Interviewer: How does an antibody grip a surface where hydrophobic side chains lie among charged ones and exposed backbone? That is the problem at this site on Prp, a ribosomal processing cysteine protease from Bacillaceae.

The target is: MTKITIERIKDGRIGSFKISGHAFFSDYGTDIVCAGISAVSVGTVNALEAICHIDSEINTVIDEKKGFLKYQLPVDLNDDDMQKAQLILEAMIVSLQTIAASYGDYVTINE

The starting antibody Fv is: VH: QVQLVQSGAEVKKPGASVKVSCKGSGYTKSNPYYHWVRQAPGQRLEWIGEIDTGYGRSKYNQKFKGRVTLTVDISASTAYMELSSLRSEDTAVYYCARTRFLFSLVIWGQGTLVTVSS VL: DVVMTQSPLSLPVTPGEPASISCRSSQSYENKYASKPANWYLQKPGQSPQLLIYGLEFEASGVPDRFSGSGSGTDFTLKISRVEAEDVGVYYCMQKLNGKKTFGQGTKVEIK

Predicted starting complex, target first:
Amino acid sequence: MTKITIERIKDGRIGSFKISGHAFFSDYGTDIVCAGISAVSVGTVNALEAICHIDSEINTVIDEKKGFLKYQLPVDLNDDDMQKAQLILEAMIVSLQTIAASYGDYVTINE
Amino acid sequence: QVQLVQSGAEVKKPGASVKVSCKGSGYTKSNPYYHWVRQAPGQRLEWIGEIDTGYGRSKYNQKFKGRVTLTVDISASTAYMELSSLRSEDTAVYYCARTRFLFSLVIWGQGTLVTVSS
Amino acid sequence: DVVMTQSPLSLPVTPGEPASISCRSSQSYENKYASKPANWYLQKPGQSPQLLIYGLEFEASGVPDRFSGSGSGTDFTLKISRVEAEDVGVYYCMQKLNGKKTFGQGTKVEIK
Repeated sequence: MTKITIERIKDGRIGSFKISGHAFFSDYGTDIVCAGISAVSVGTVNALEAICHIDSEINTVIDEKKGFLKYQLPVDLNDDDMQKAQLILEAMIVSLQTIAASYGDYVTINE
Repeated sequence: QVQLVQSGAEVKKPGASVKVSCKGSGYTKSNPYYHWVRQAPGQRLEWIGEIDTGYGRSKYNQKFKGRVTLTVDISASTAYMELSSLRSEDTAVYYCARTRFLFSLVIWGQGTLVTVSS
Repeated sequence: DVVMTQSPLSLPVTPGEPASISCRSSQSYENKYASKPANWYLQKPGQSPQLLIYGLEFEASGVPDRFSGSGSGTDFTLKISRVEAEDVGVYYCMQKLNGKKTFGQGTKVEIK
């Protein structure tokens, strides 16, 4: 069971997200749900770095053995980058919800 | 199994250029970066730069900026590092590397020895 | 620019005994969101580097549990709880700061 937690700050903006379970161990395609979640979440972290100029390594904790990823969005982004980051993160949530709607026995999303 | 296979050893004269290739296999990808690292005999590992296969952005260690060019042929799954105006101190083993999931350089090529001698 | 300084540079060991390698970053960072990223690599003779520890404390896949990483501020430590003969080689710490990956000088671990 993959658990996805989205944390929002008081104004409704996304502050962090966490993924736990075994989503990151399906490199060989034997678990299509884990592969999909890994592609969406890792792709989102890379997009935040490439588009919003965030040093994602300092803002991400990964434990590959436990299948754990926690991402913390910096609070000191300029307004343009923060707006782009929120759009990218909302798109990630929609993609993860799409996976969970098809595979709800394997994935839960908490907000 | 993800692998990186590099081109063979090269011997060059000072002032020449060298282009090292790095062919990836086994990727389906969540990681758009190739990194290049070198090691002169008896010396530490030294990061040269990285190239983003998605946006085509390159970042270089400032020590090499102006002499190094990183490129990628996406259709061939091959990254290239070209180093120009070679000097004897550029003699080193050159490695390509990639991350598996995000940040750590997990996947390393076998290395390419470049010897610069008069 | 950031400099990573390792100590010791040479570490003769006896199999079965613990070993410890220190690494210090010349640049102090405040990372209020996540653990400070530091990586450790082993390069065995004639081989490419292999990742041992990533993200300060997490063991890479296939790495024995005798390897552990820790640190705070600018100081990072790799420990080997019980050295084995296959652990010989040069150990490097690495940190990415200001977009640049910087390796330490290396610590050569060899059997006494």

Designer: Every structure here, and every gain, loss or unchanged result, is computed rather than measured. Binder residues carry HC or LC for heavy or light chain, and unprefixed residues are the target's. Numbering runs sequentially along each chain. Each round is judged against the working design, meaning the best one so far.

Interviewer: In the framework, LC Y54 rests against E64 and hydrogen-bonds to its backbone. Would you expect LC Y54F to help the binder engage?

Designer: No, it is predicted to hinder engagement severely, and the variant has no reliable pose. Phenylalanine keeps the ring and removes only the hydroxyl, which suggests that the backbone hydrogen bond matters.

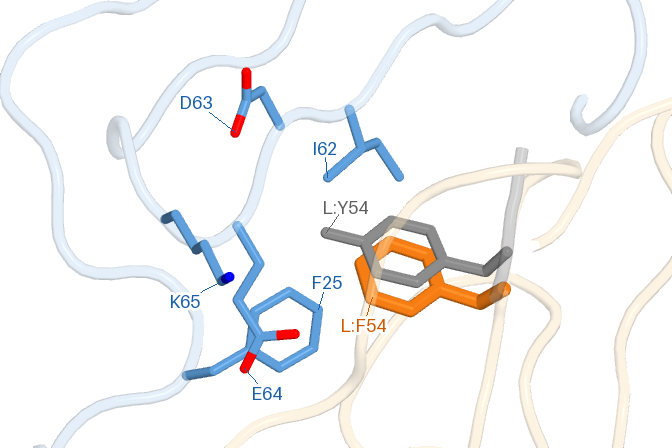
LC Y54F is shown near target I62, D63 and E64, with the old side chain gray, the new one orange and target residues blue. Each close-up shows one of several predicted models, with close polar atoms joined by dashes; the text counts only contacts that most of the models share.

Interviewer: HC R57, in CDR-H2, only grazes A50. Does HC R57L make the binder stick better?

Designer: No, predicted binding is much worse, with no trustworthy placement on the target. So slight a contact doesn't explain so large a loss.

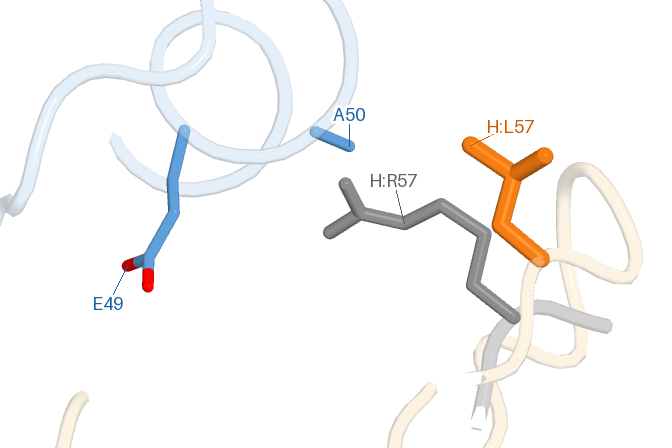
HC R57L is shown beside target E49 and A50.

Interviewer: HC P32, in CDR-H1, leans on N46 in a target helix. Is HC P32G expected to enhance or reduce affinity?

Designer: It is expected to reduce it. Glycine makes no lasting contact, and HC S30 loses touch with V42 while HC F101 picks it up. Proline restricts the backbone, so it may hold this loop in a useful shape.

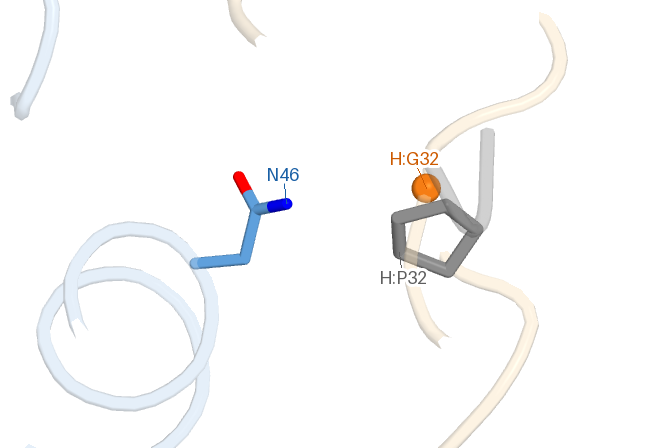
HC P32G is shown next to target N46.

Interviewer: LC F58, in CDR-L2, lies against V61 and D63 on a target strand. How would binding shift with LC F58K?

Designer: It would likely weaken, by the predictions. Lysine touches D63 and forms a salt bridge with it, but gives up V61, and HC Y55 loses I51. An exposed charge pair apparently cannot replace a ring spanning both strand residues.

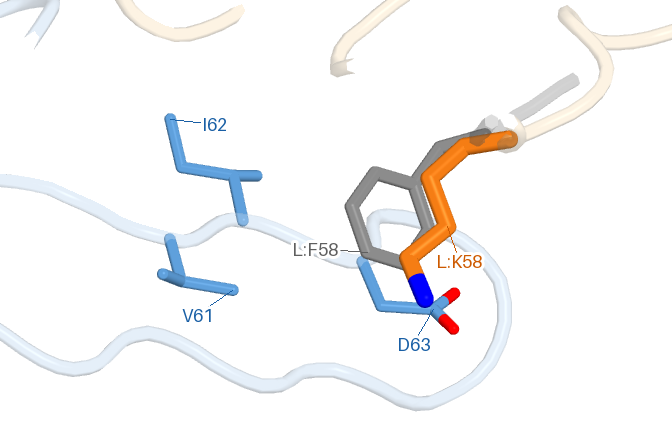
LC F58K is shown with target V61, I62 and D63.

Interviewer: This round returns to the proline against N46. Does HC P32S weaken the interaction?

Designer: Yes, the modelled interaction weakens sharply, and no dependable pose emerges. Serine could in principle hydrogen-bond to asparagine, but it lacks the ring that probably braces the loop.

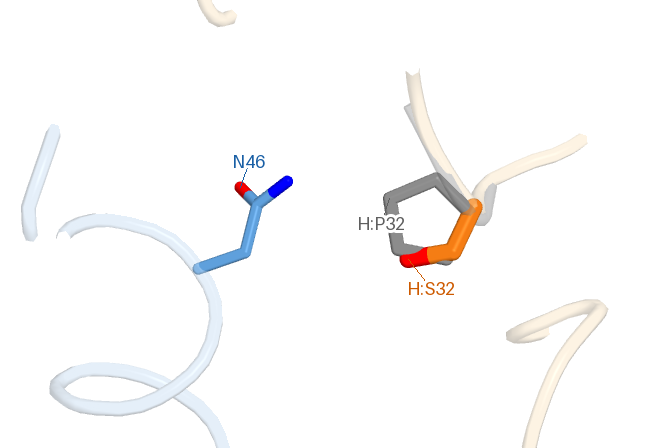
HC P32S is shown near target N46, with the variant laid onto the earlier design's pose.

Interviewer: Does HC P32T, at that same N46 contact, weaken or strengthen the association?

Designer: It weakens the computed association, and the placement is uncertain. Threonine's branched side chain restricts the backbone somewhat, yet all three replacements fall short, which points to proline's particular geometry. The starting sequence remains the working design.

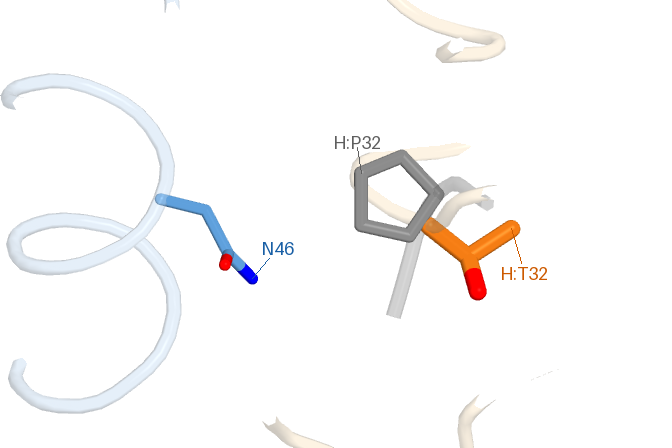
HC P32T is shown beside target N46.

Interviewer: HC F103, in CDR-H3, nestles against S56, E57, T60 and I62. Would you expect HC F103R to help engagement?

Designer: Yes, it is predicted to help, and it enters the working design. Arginine trades those contacts for a salt bridge with E64. HC S104 gains a hydrogen bond to E57, and LC D65 a salt bridge with K65. Meanwhile HC S30 lets go of V42, LC Y33 of P74, and LC P37 of E57. A positive charge plausibly suits these acidic surroundings, though the wider rearrangement may contribute too.

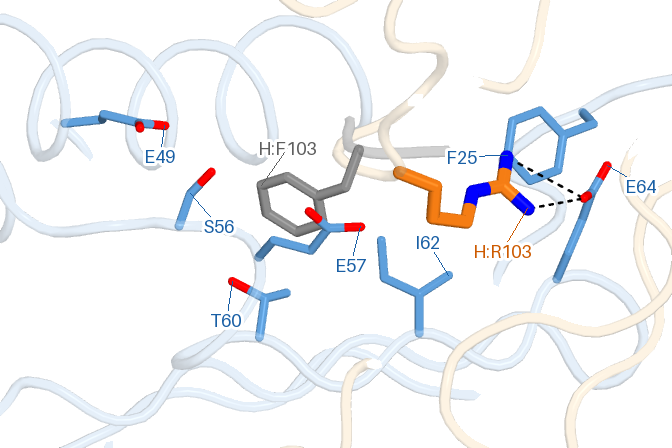
HC F103R is shown among target S56, E57, T60, I62 and E64.

Interviewer: With that arginine in place, consider the ring that starts out over V61 and D63. Does LC F58L make the binder stick better?

Designer: No, predicted binding falls steeply, and the complex cannot be placed with confidence. Leucine is hydrophobic, so that property alone seems insufficient. Taken with the lysine round, this suggests a need for a broad, flat ring.

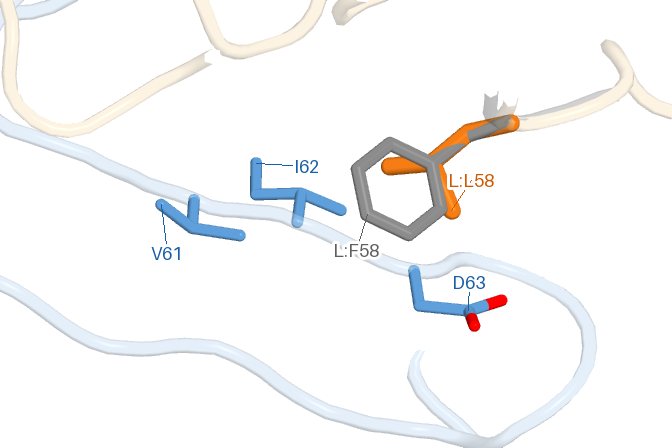
LC F58L is shown near target V61 and D63, with the variant laid onto the earlier design's pose.

Interviewer: HC L102, in CDR-H3, touches V42, V45, T60 and I62. Is HC L102F expected to enhance or reduce affinity?

Designer: It is expected to enhance it, and the working design takes it on. Phenylalanine keeps V42, V45 and T60, leaves I62, and reaches S56 and L69. Elsewhere, HC K29 gains a hydrogen bond to the F24 backbone, and LC K96 meets I58. The larger side chain probably fills this mostly hydrophobic patch between helix and strand more completely.

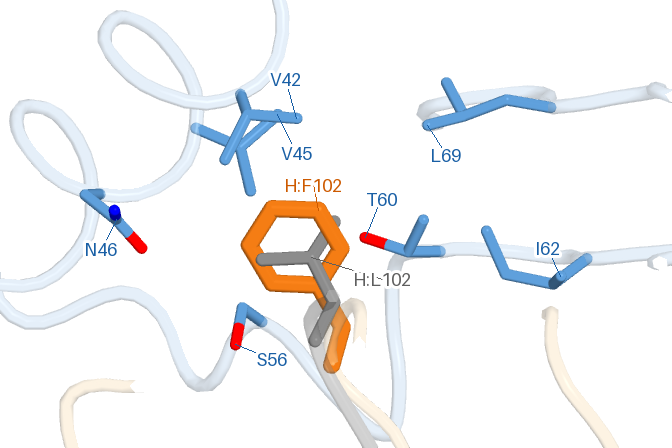
HC L102F is shown among target V42, V45, S56, T60, I62 and L69.

Interviewer: LC Y54 now rests on I62 and hydrogen-bonds to the backbones of I62 and E64. How would binding shift with LC Y54H?

Designer: It is predicted to weaken greatly. Histidine still touches I62 but makes neither hydrogen bond. LC S35 also loses its bond to the E57 backbone, and LC K96 its contact with I58. Histidine is polar but shorter, so both replacements at this position suggest that the hydroxyl is needed at tyrosine's full reach.

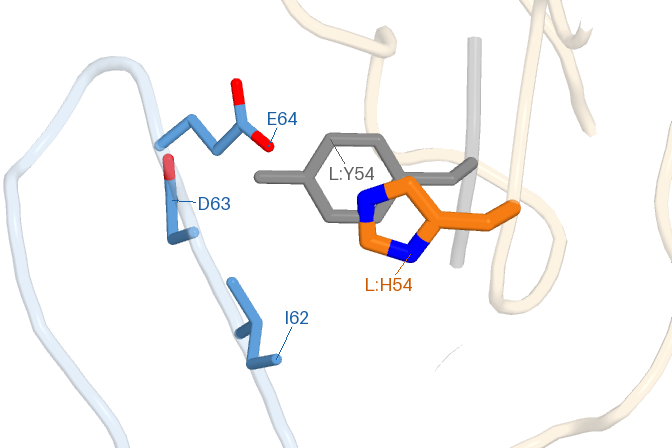
LC Y54H is shown with target I62, D63 and E64.

Interviewer: HC D52, in CDR-H2, has no persistent contact with the target. Does HC D52E weaken the interaction?

Designer: No, the modelled interaction is essentially unaffected. Glutamate finds no regular partner either, and the same charge on a slightly longer side chain presumably changes little here. The working design keeps aspartate.

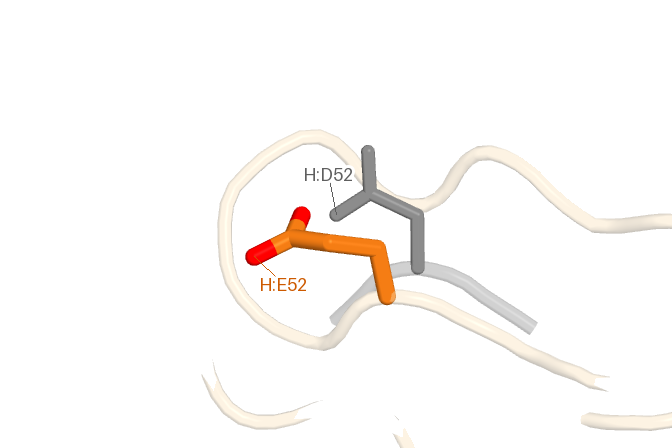
HC D52E is shown with no target residue close enough to be drawn.

Interviewer: Going into this round, HC R103 lies against I62 and forms a salt bridge with E64. Does HC R103P weaken or strengthen the association?

Designer: It weakens the computed association by a wide margin, leaving no convincing pose. Proline cannot make the salt bridge, and it offers less surface than either arginine or the earlier phenylalanine. Its constrained backbone may also distort CDR-H3 right beside HC F102.

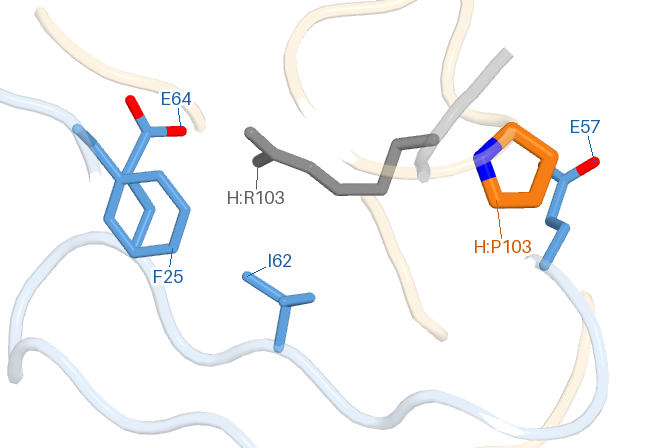
HC R103P is shown near target F25, E57, I62 and E64, with the variant laid onto the earlier design's pose.

Interviewer: In CDR-H2, HC Y55 sits against A50. Would you expect HC Y55R to help engagement?

Designer: No, predicted engagement is about the same, so tyrosine stays. Arginine also lies against A50, perhaps because its long side chain can cover a small methyl group about as well as a ring can.

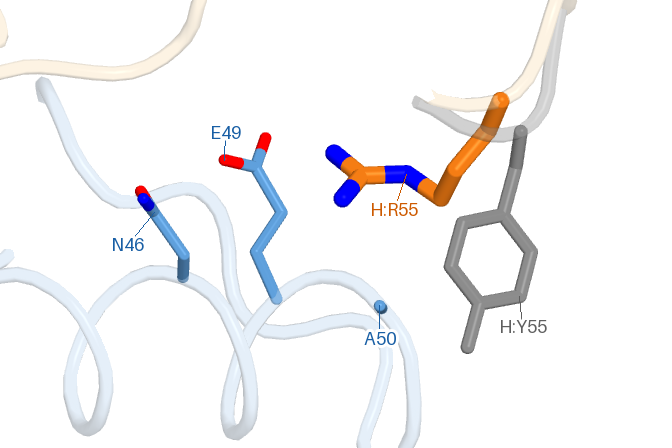
HC Y55R is shown beside target N46, E49 and A50.

Interviewer: LC S35, in CDR-L1, hydrogen-bonds to the E57 backbone. It also touches I58, and their two backbones share a hydrogen bond. Does LC S35D make the binder stick better?

Designer: No, modelled binding is far worse. Aspartate holds no consistent contact, and LC A34 loses Q72 while LC K96 loses I58. A carboxylate cannot donate a hydrogen bond as serine's hydroxyl can, and its charge is probably unwelcome near E57.

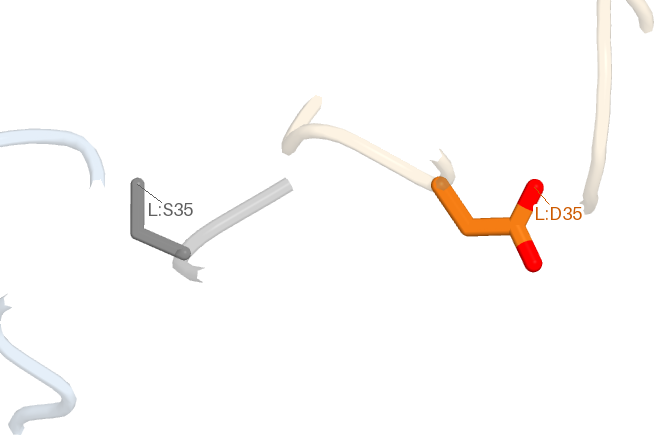
LC S35D is shown with the old binder laid onto the new pose and no target residue close enough to be drawn.

Interviewer: Which design comes out best overall?

Designer: The one carrying HC L102F/F103R. It is predicted to bind far better than the start, and its interface is modelled with confidence.

Its sequence is: VH: QVQLVQSGAEVKKPGASVKVSCKGSGYTKSNPYYHWVRQAPGQRLEWIGEIDTGYGRSKYNQKFKGRVTLTVDISASTAYMELSSLRSEDTAVYYCARTRFFRSLVIWGQGTLVTVSS VL: DVVMTQSPLSLPVTPGEPASISCRSSQSYENKYASKPANWYLQKPGQSPQLLIYGLEFEASGVPDRFSGSGSGTDFTLKISRVEAEDVGVYYCMQKLNGKKTFGQGTKVEIK

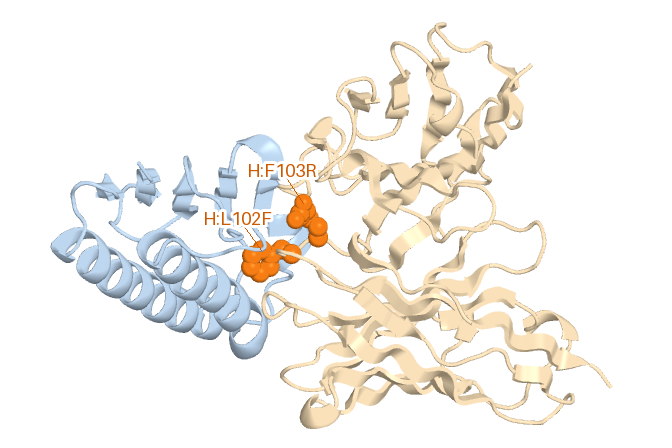
The whole final complex is shown with the target pale blue, the binder pale orange and the side chains of HC L102F/F103R as orange spheres.

Interviewer: So what does this target want from a binder?

Designer: In CDR-H3, the predictions favor a large aromatic, HC F102, on the patch around V42, V45 and L69, next to a positive charge, HC R103, that reaches E64. In the light chain they favor two hydroxyl-bearing residues that bond to target backbone, LC Y54 at I62 and E64 and LC S35 at E57, along with the flat ring of LC F58 over V61 and D63. HC P32 and HC R57 also appear worth keeping, although the arginine's role is unexplained.

The model adds salt bridges that no edit tests directly: HC R100 with D27, LC K96 with D55 and E57, and LC E59 and LC D65 with K65. HC D52 and HC Y55 each tolerate the one replacement tried.

The predictions argue against removing those hydroxyls, placing an acid at LC S35, trading the ring of LC F58 for leucine or lysine, taking proline away from HC P32, or putting one in place of HC R103.